# Designing a minibinder for flagellar FliJ

The target is the flagellar FliJ protein from Eubacteriales.

Target sequence: MELKQTKPIHLRCPKSGYDFSYNTNHIEEEIDKLKCEITSIRNQITQHKIQYTKTYHDEWYRRAQAALTSKNAQLQQLKKARKATAVEIQLQTNIIFKQLVEQKLGKEETLKLIKEAEEQMIYYNWDMATQKFTRFEGA

Starting binder sequence: MKEILKKLREIEVKLLKNLGKISGDKYEFFKKKFEEAGDNPKEIYIILEDVFNTIDQILNESDDDYDEIFDEVMSLRMELFELEDEVFN

The two are predicted to dock like this:
Amino acid sequence: MELKQTKPIHLRCPKSGYDFSYNTNHIEEEIDKLKCEITSIRNQITQHKIQYTKTYHDEWYRRAQAALTSKNAQLQQLKKARKATAVEIQLQTNIIFKQLVEQKLGKEETLKLIKEAEEQMIYYNWDMATQKFTRFEGA
Amino acid sequence: MKEILKKLREIEVKLLKNLGKISGDKYEFFKKKFEEAGDNPKEIYIILEDVFNTIDQILNESDDDYDEIFDEVMSLRMELFELEDEVFN
Repeated sequence: MELKQTKPIHLRCPKSGYDFSYNTNHIEEEIDKLKCEITSIRNQITQHKIQYTKTYHDEWYRRAQAALTSKNAQLQQLKKARKATAVEIQLQTNIIFKQLVEQKLGKEETLKLIKEAEEQMIYYNWDMATQKFTRFEGA
Repeated sequence: MKEILKKLREIEVKLLKNLGKISGDKYEFFKKKFEEAGDNPKEIYIILEDVFNTIDQILNESDDDYDEIFDEVMSLRMELFELEDEVFN
């Protein structure tokens, strides 16, 4: 059976610059599919080593290892794309949340709450080690 | 010490260092395997391939960002590819 080679999966995200642009369900399906392909190649390599215990280092094996390397690189690209998409979803979720608050409280009260939240940022610092905002203790 | 063995041992040291960052259990397991191989270039090469595959599996199953480890491991894998003919021919 010939080992199928496939193109790298590249879908560009316009805001993060990573190669992708789609919803989270699509990304997870592609990640799962790629993990299955990697597992399949790994299993074929194992069976090849069992069948040719002393001579398995042949042209098929070299091509299988190259395919495995390419698939692992594609998987890491997809994980970066998933992370960037999650950020975009969070940003859009915050926009929708503000719109829902405005629908319930009106524009004036919503703006007041937004300004209060922005003012509370003076109590937070960006921690480079954890890459998170942390609140000052006490005062 | 032969040139090919030296190159394989250099890859081994760097690869084990990266493996140790993500799995102490696998580090100890493969460290013992390399010791058992002695100065046999073919056995060292085969163990190196097993370590690469183990690292790939760990990284694929993790949600953590291991970009630096992945990049170094990819470079080491290409170095190993260049040695294959010399080791087996």

All structures and outcomes here are computational predictions, untested by experiment.

## 1. E49N, F70Y, F81L and D85E

The starting binder is the first running best. Its E49 (helix 3) hydrogen-bonds to target H57 and Y61. On helix 4, F70 rests against target A73 and Q76, F81 grazes A66 and T69, and D85 has no lasting contact. Is this candidate an improvement for binding?

Prediction: No, it's a step backward. No reliable pose emerges, and the four mutations cannot be judged separately.

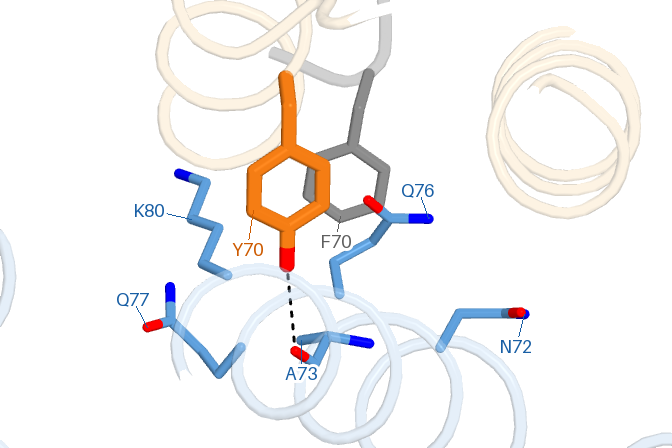
F70Y near target N72, A73 and Q76, with the old side chain gray, the new one orange and target residues blue. These views use one predicted model apiece and draw its polar contacts as dashes; only those that persist from model to model count as bonds in the text.

## 2. E10D, E12Q, K33A and F88Y

Binder F88, ending helix 4, lies against target H57; the other three, on helices 1 and 2, make no regular contact. How do these mutations alter target recognition?

Prediction: Recognition is essentially unchanged. Y88 keeps an aromatic ring against H57, and the others still contribute no contact.

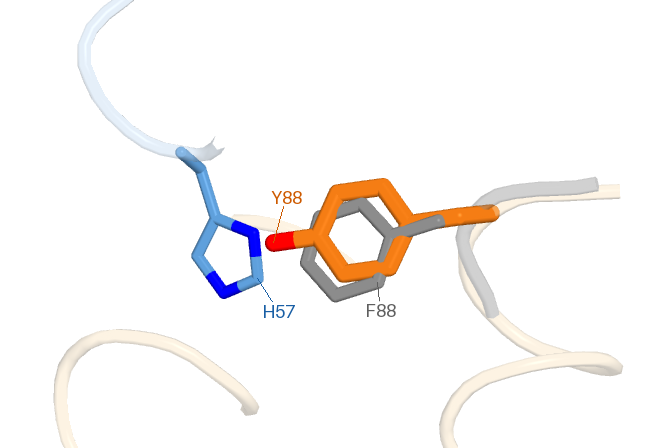
F88Y beside target H57, with the old binder laid onto the new pose.

## 3. F70H and F88E

Binder F70 covers target A73 and Q76, while F88 meets H57. How do these mutations rate for binding?

Prediction: Harmful, most likely. The binder's placement becomes uncertain. Both nonpolar rings give way to polar groups, which may pack less well.

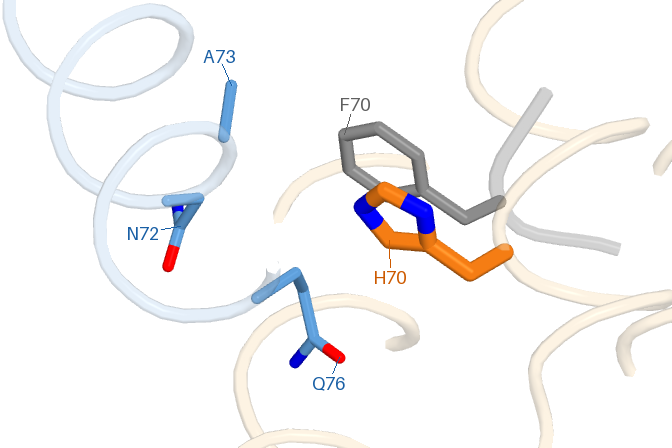
F70H near target N72, A73 and Q76.

## 4. I46V, E49Q, E61V and S62D

Binder I46 leans on target Y56, and E49 bonds to H57 and Y61. Where helix 3 ends, E61 brushes target K79 and S62 forms a backbone hydrogen bond with it. Should this candidate bind worse than the running best?

Prediction: Yes, worse, with no dependable pose. Losing the charge at 49 is one possible cause among several.

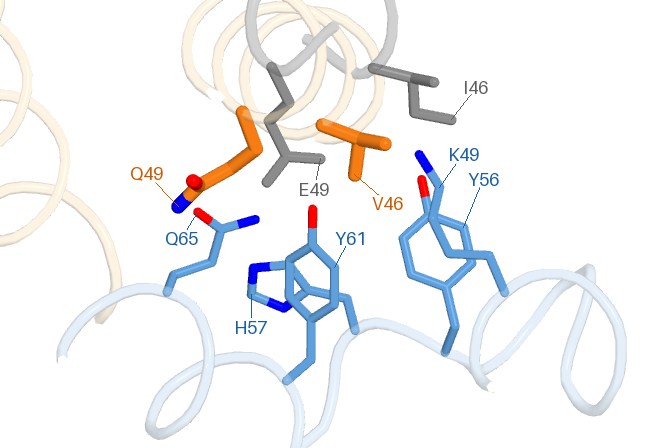
E49Q and I46V near target Y56, H57 and Y61.

## 5. E49R, N60H, F70P and E84L

Besides E49 and F70, this candidate replaces binder N60, which hydrogen-bonds to target N72 and touches L75, and E84, which forms a salt bridge with target R62. How does binding change?

Prediction: Binding erodes, and the pose is unresolved. Proline may disrupt helix 4 and leucine cannot form the salt bridge, but neither is tested alone.

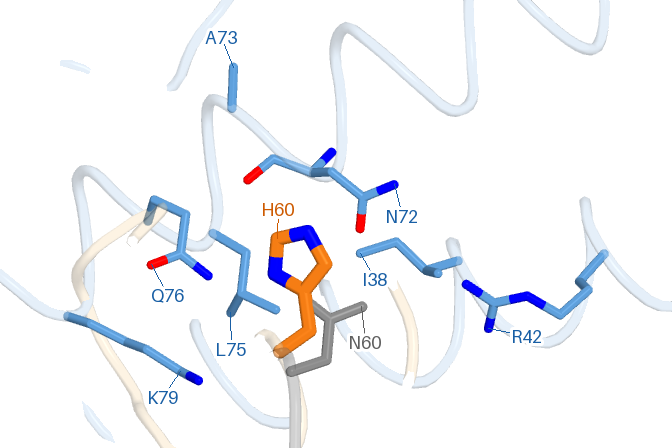
N60H near target N72, L75 and K79, with the candidate laid onto the earlier pose.

## 6. E49Q, D50L, M74Q and R77E

Binder E49 bonds to target H57 and Y61, and D50 pairs with target K49. On helix 4, M74 and R77 both touch target T69, R77 with a hydrogen bond. True or false: this candidate outperforms the running best in binding.

Prediction: False, it underperforms. No clear pose forms, perhaps because two acids disappear and another charge is reversed.

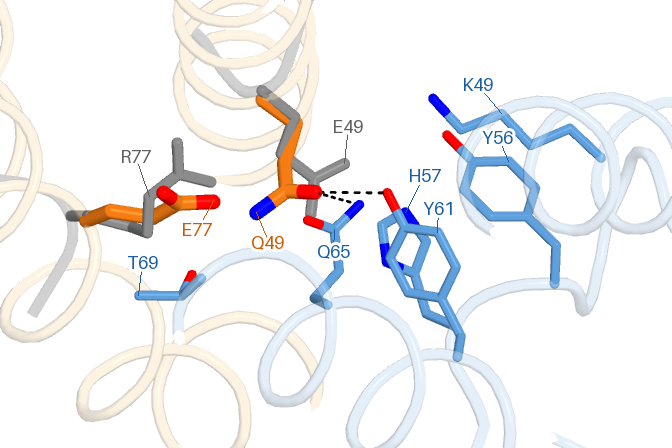
E49Q and R77E near target H57, Y61 and T69.

## 7. D65Y and F81Y

Binder D65, in the loop between helices 3 and 4, forms a salt bridge with target K83. F81 only skims target A66 and T69. Do these mutations improve binding?

Prediction: No, the candidate is on par. Y65 lies against K80 and K83, and Y81 hydrogen-bonds to T69. These contacts may simply offset the lost salt bridge.

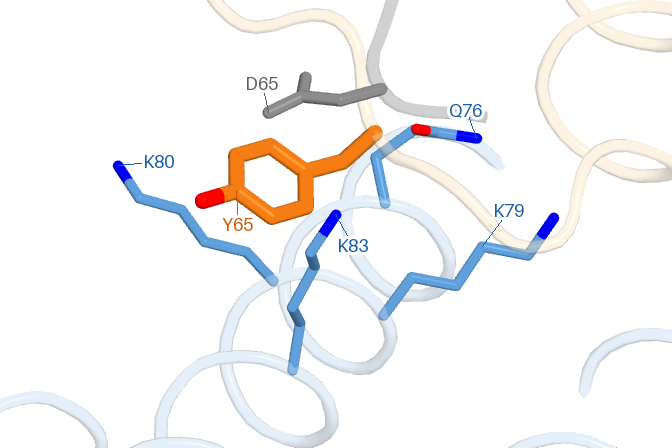
D65Y near target K80 and K83.

## 8. Y45K and E49K

On helix 3, binder Y45 lightly touches target H57, while E49 bonds to H57 and Y61. How do two lysines alter recognition?

Prediction: Recognition worsens, leaving no trustworthy pose. Added positive charge probably suits this lysine- and arginine-rich face poorly.

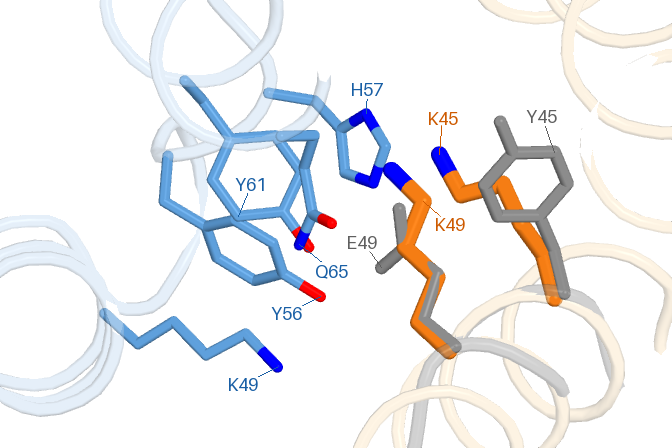
E49K and Y45K near target H57 and Y61, with the candidate laid onto the earlier pose.

## 9. N60E and F88S

Binder N60 contacts target N72, L75 and K79, and F88 sits against H57. How does this pair rate for binding?

Prediction: Neutral, most likely. The pose is uncertain, however, so contacts cannot explain the tie, and it is weak evidence that either residue is dispensable.

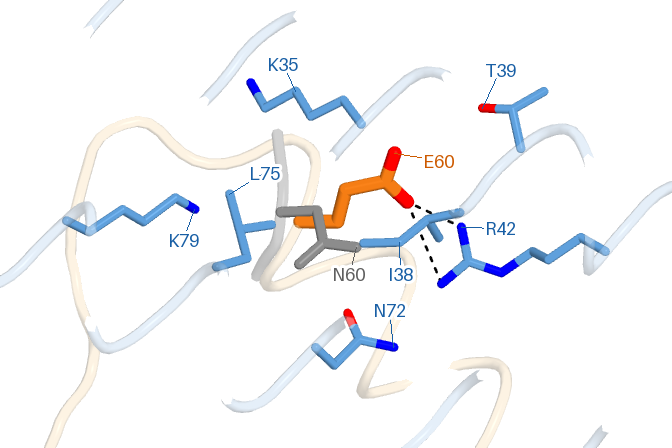
N60E near target R42, N72, L75 and K79.

## 10. E49S and R77T

Binder E49 hydrogen-bonds to target H57 and Y61, and R77 to T69. Should this candidate bind worse than the running best?

Prediction: Yes, worse, and without a settled pose. Both replacements are short and uncharged, and may fail to reach those partners.

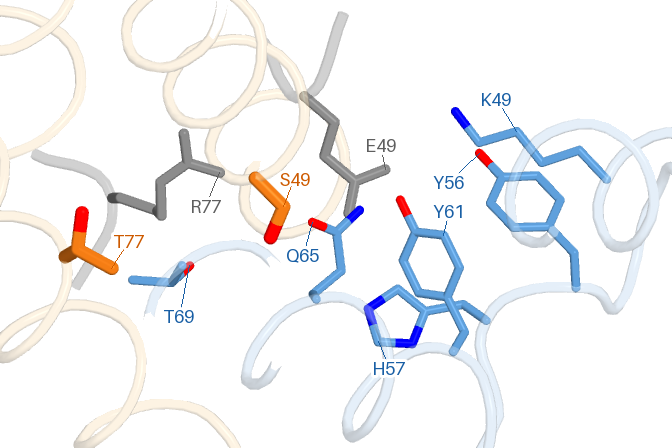
E49S and R77T near target H57, Y61 and T69.

## 11. D56F

Binder D56, on helix 3, rests against target N72 and hydrogen-bonds to it. Briefly, what does phenylalanine do to binding?

Prediction: It boosts binding greatly, and this candidate becomes the running best. F56 keeps the packing against N72 without the hydrogen bond. Binder Q57 now bonds to target R42, D67 trades its K80 salt bridge for a hydrogen bond to Q76, F81 settles against A66, and R77 leaves T69. A broad nonpolar ring probably fits here better than a carboxylate, which is costly to strip of water.

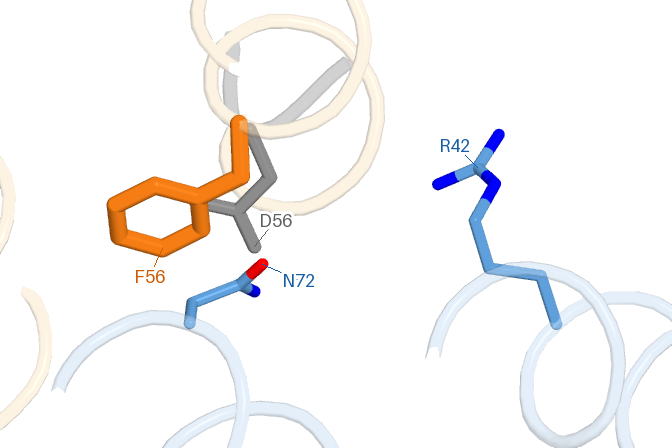
D56F beside target R42 and N72.

## 12. K33Q and E49D

Binder K33 has no persistent target contact. E49 now hydrogen-bonds to target Y61 and lies against Y61 and Q65. True or false: this candidate outperforms the running best in binding.

Prediction: True, and both mutations carry forward. D49 keeps the Y61 bond but gives up the packing; binder R77 gains a hydrogen bond to Q65, and F81 leaves A66. The shorter acid may make room around Q65, though K33Q could also contribute.

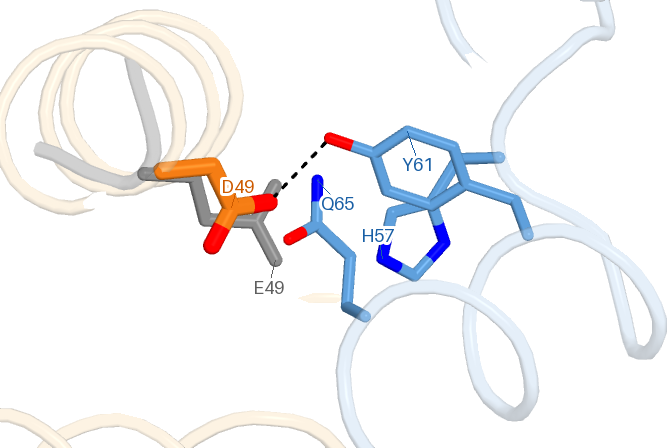
E49D near target H57, Y61 and Q65.

## 13. Y45W, R77E, E84S and F88L

Binder Y45 grazes target H57, R77 bonds to Q65, E84 engages H57 and R62, and F88 leans on H57. Is this candidate an improvement for binding?

Prediction: No, it's a large step backward, with no credible pose. Removing a salt bridge, a ring and an arginine together plausibly loosens helix 4 from the target.

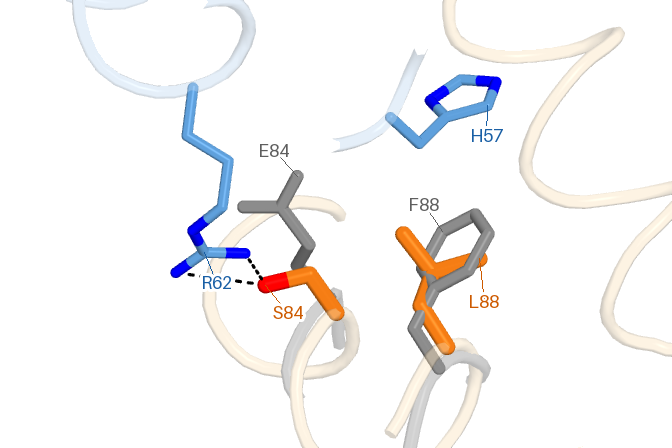
E84S and F88L near target H57 and R62.

## 14. N18E, I46S, I55V and F88Y

Binder I46 touches target Y56, and F88 touches H57. N18 (helix 1) and I55 (helix 3) make no stable target contact. How does recognition change?

Prediction: Recognition improves, and all four mutations join the running best. S46 hydrogen-bonds to Y56, and Y88 adds a hydrogen bond to H57 while keeping its packing. Binder Y45 replaces E84 in packing against H57. The two hydroxyls may suit this polar target loop, but neither is isolated, and F88Y also appears in the tied candidate 2.

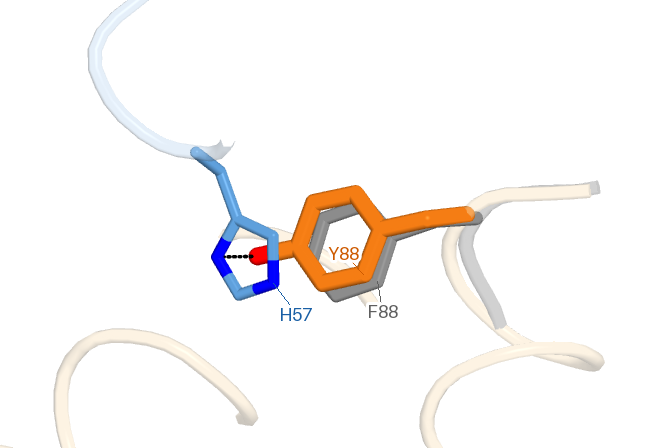
F88Y beside target H57.

## 15. F56D and Q57R

Binder F56 lies against target N72, and Q57 against R42. How do these mutations rate for binding?

Prediction: Very harmful, most likely. D56 regains its N72 hydrogen bond and R77 bonds to T69, but D67 loses its bond to Q76 and F70 leaves N72. Losing the ring probably matters most, given candidate 11, although R57, which touches target R42, may add repulsion.

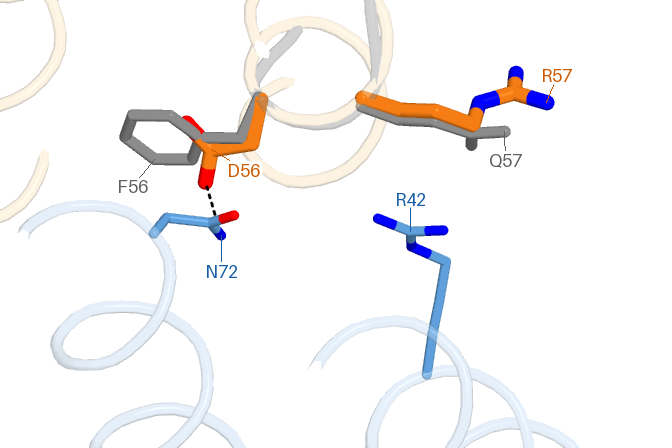
F56D and Q57R beside target R42 and N72.

## 16. Q57E

Binder Q57, on helix 3, rests against target R42. Should the glutamate candidate bind worse than the running best?

Prediction: No, about the same. The similarly shaped E57 keeps that contact without forming a salt bridge, and Q57 stays.

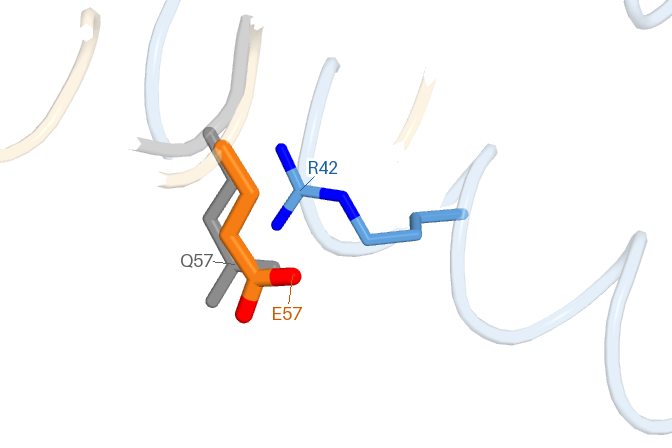
Q57E beside target R42.

## 17. S23F and Q57E

Binder S23 occupies a loop with no regular target contact, and Q57 touches target R42. In short, how does binding change?

Prediction: Binding stays much as it is, so neither mutation is kept. F23 makes no lasting contact. E57 does form a salt bridge with R42 here, but competition from water may cancel the benefit.

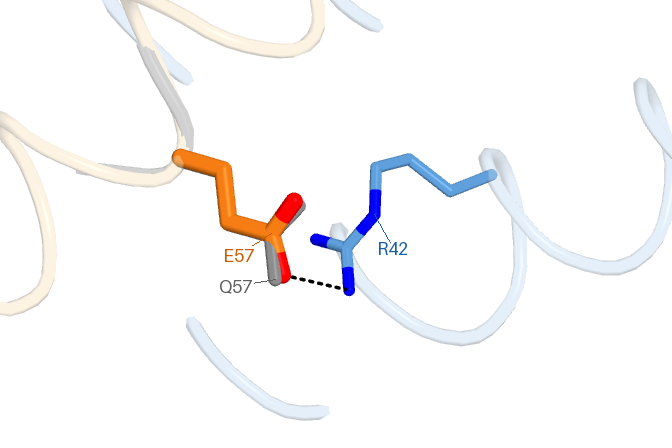
Q57E next to target R42.

## What this target wants from a binder

Candidate 14 is the overall best, carrying N18E, K33Q, I46S, E49D, I55V, D56F and F88Y. It is predicted to bind far better than the starting binder, with a confidently modelled interface.

Final binder sequence: MKEILKKLREIEVKLLKELGKISGDKYEFFKKQFEEAGDNPKEIYSILDDVFNTVFQILNESDDDYDEIFDEVMSLRMELFELEDEVYN

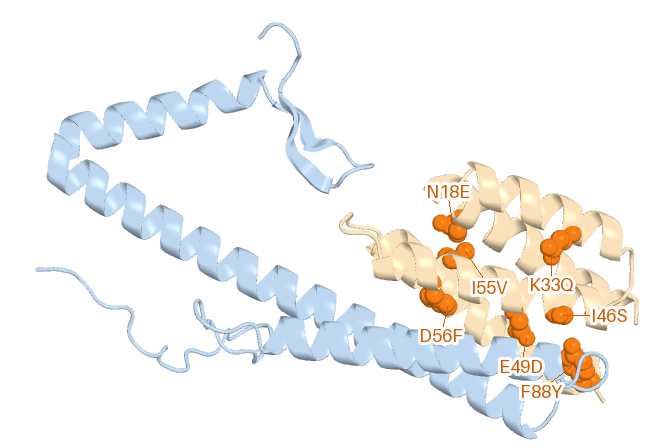
The final complex, with the target pale blue, the binder pale orange and side chains that differ from the start as orange spheres.

Binder helices 3 and 4 carry the interface. The predictions most clearly favor phenylalanine over aspartate at binder 56, against target N72. Nearby, they retain nonpolar F70, M74 and F81 along the target helix from Q65 to Q76.

With less certainty, since these mutations come in groups, they favor a short acid at binder 49 for target Y61, and serine at 46 and tyrosine at 88 for target Y56 and H57. The final model also pairs binder acids with target bases: D50 with K49, D65 with K83, and E84 and D85 with R62. Binder N53 and R77 hydrogen-bond to target Q65, N60 to N72, and the backbone around 59 to 62 to K79.

The predictions disfavor candidates that remove the acid at binder 49 or replace F70, R77 or E84, though always alongside other mutations. Extra positive charge facing this basic surface looks unpromising, while an extra acid at 57 brings no predicted gain.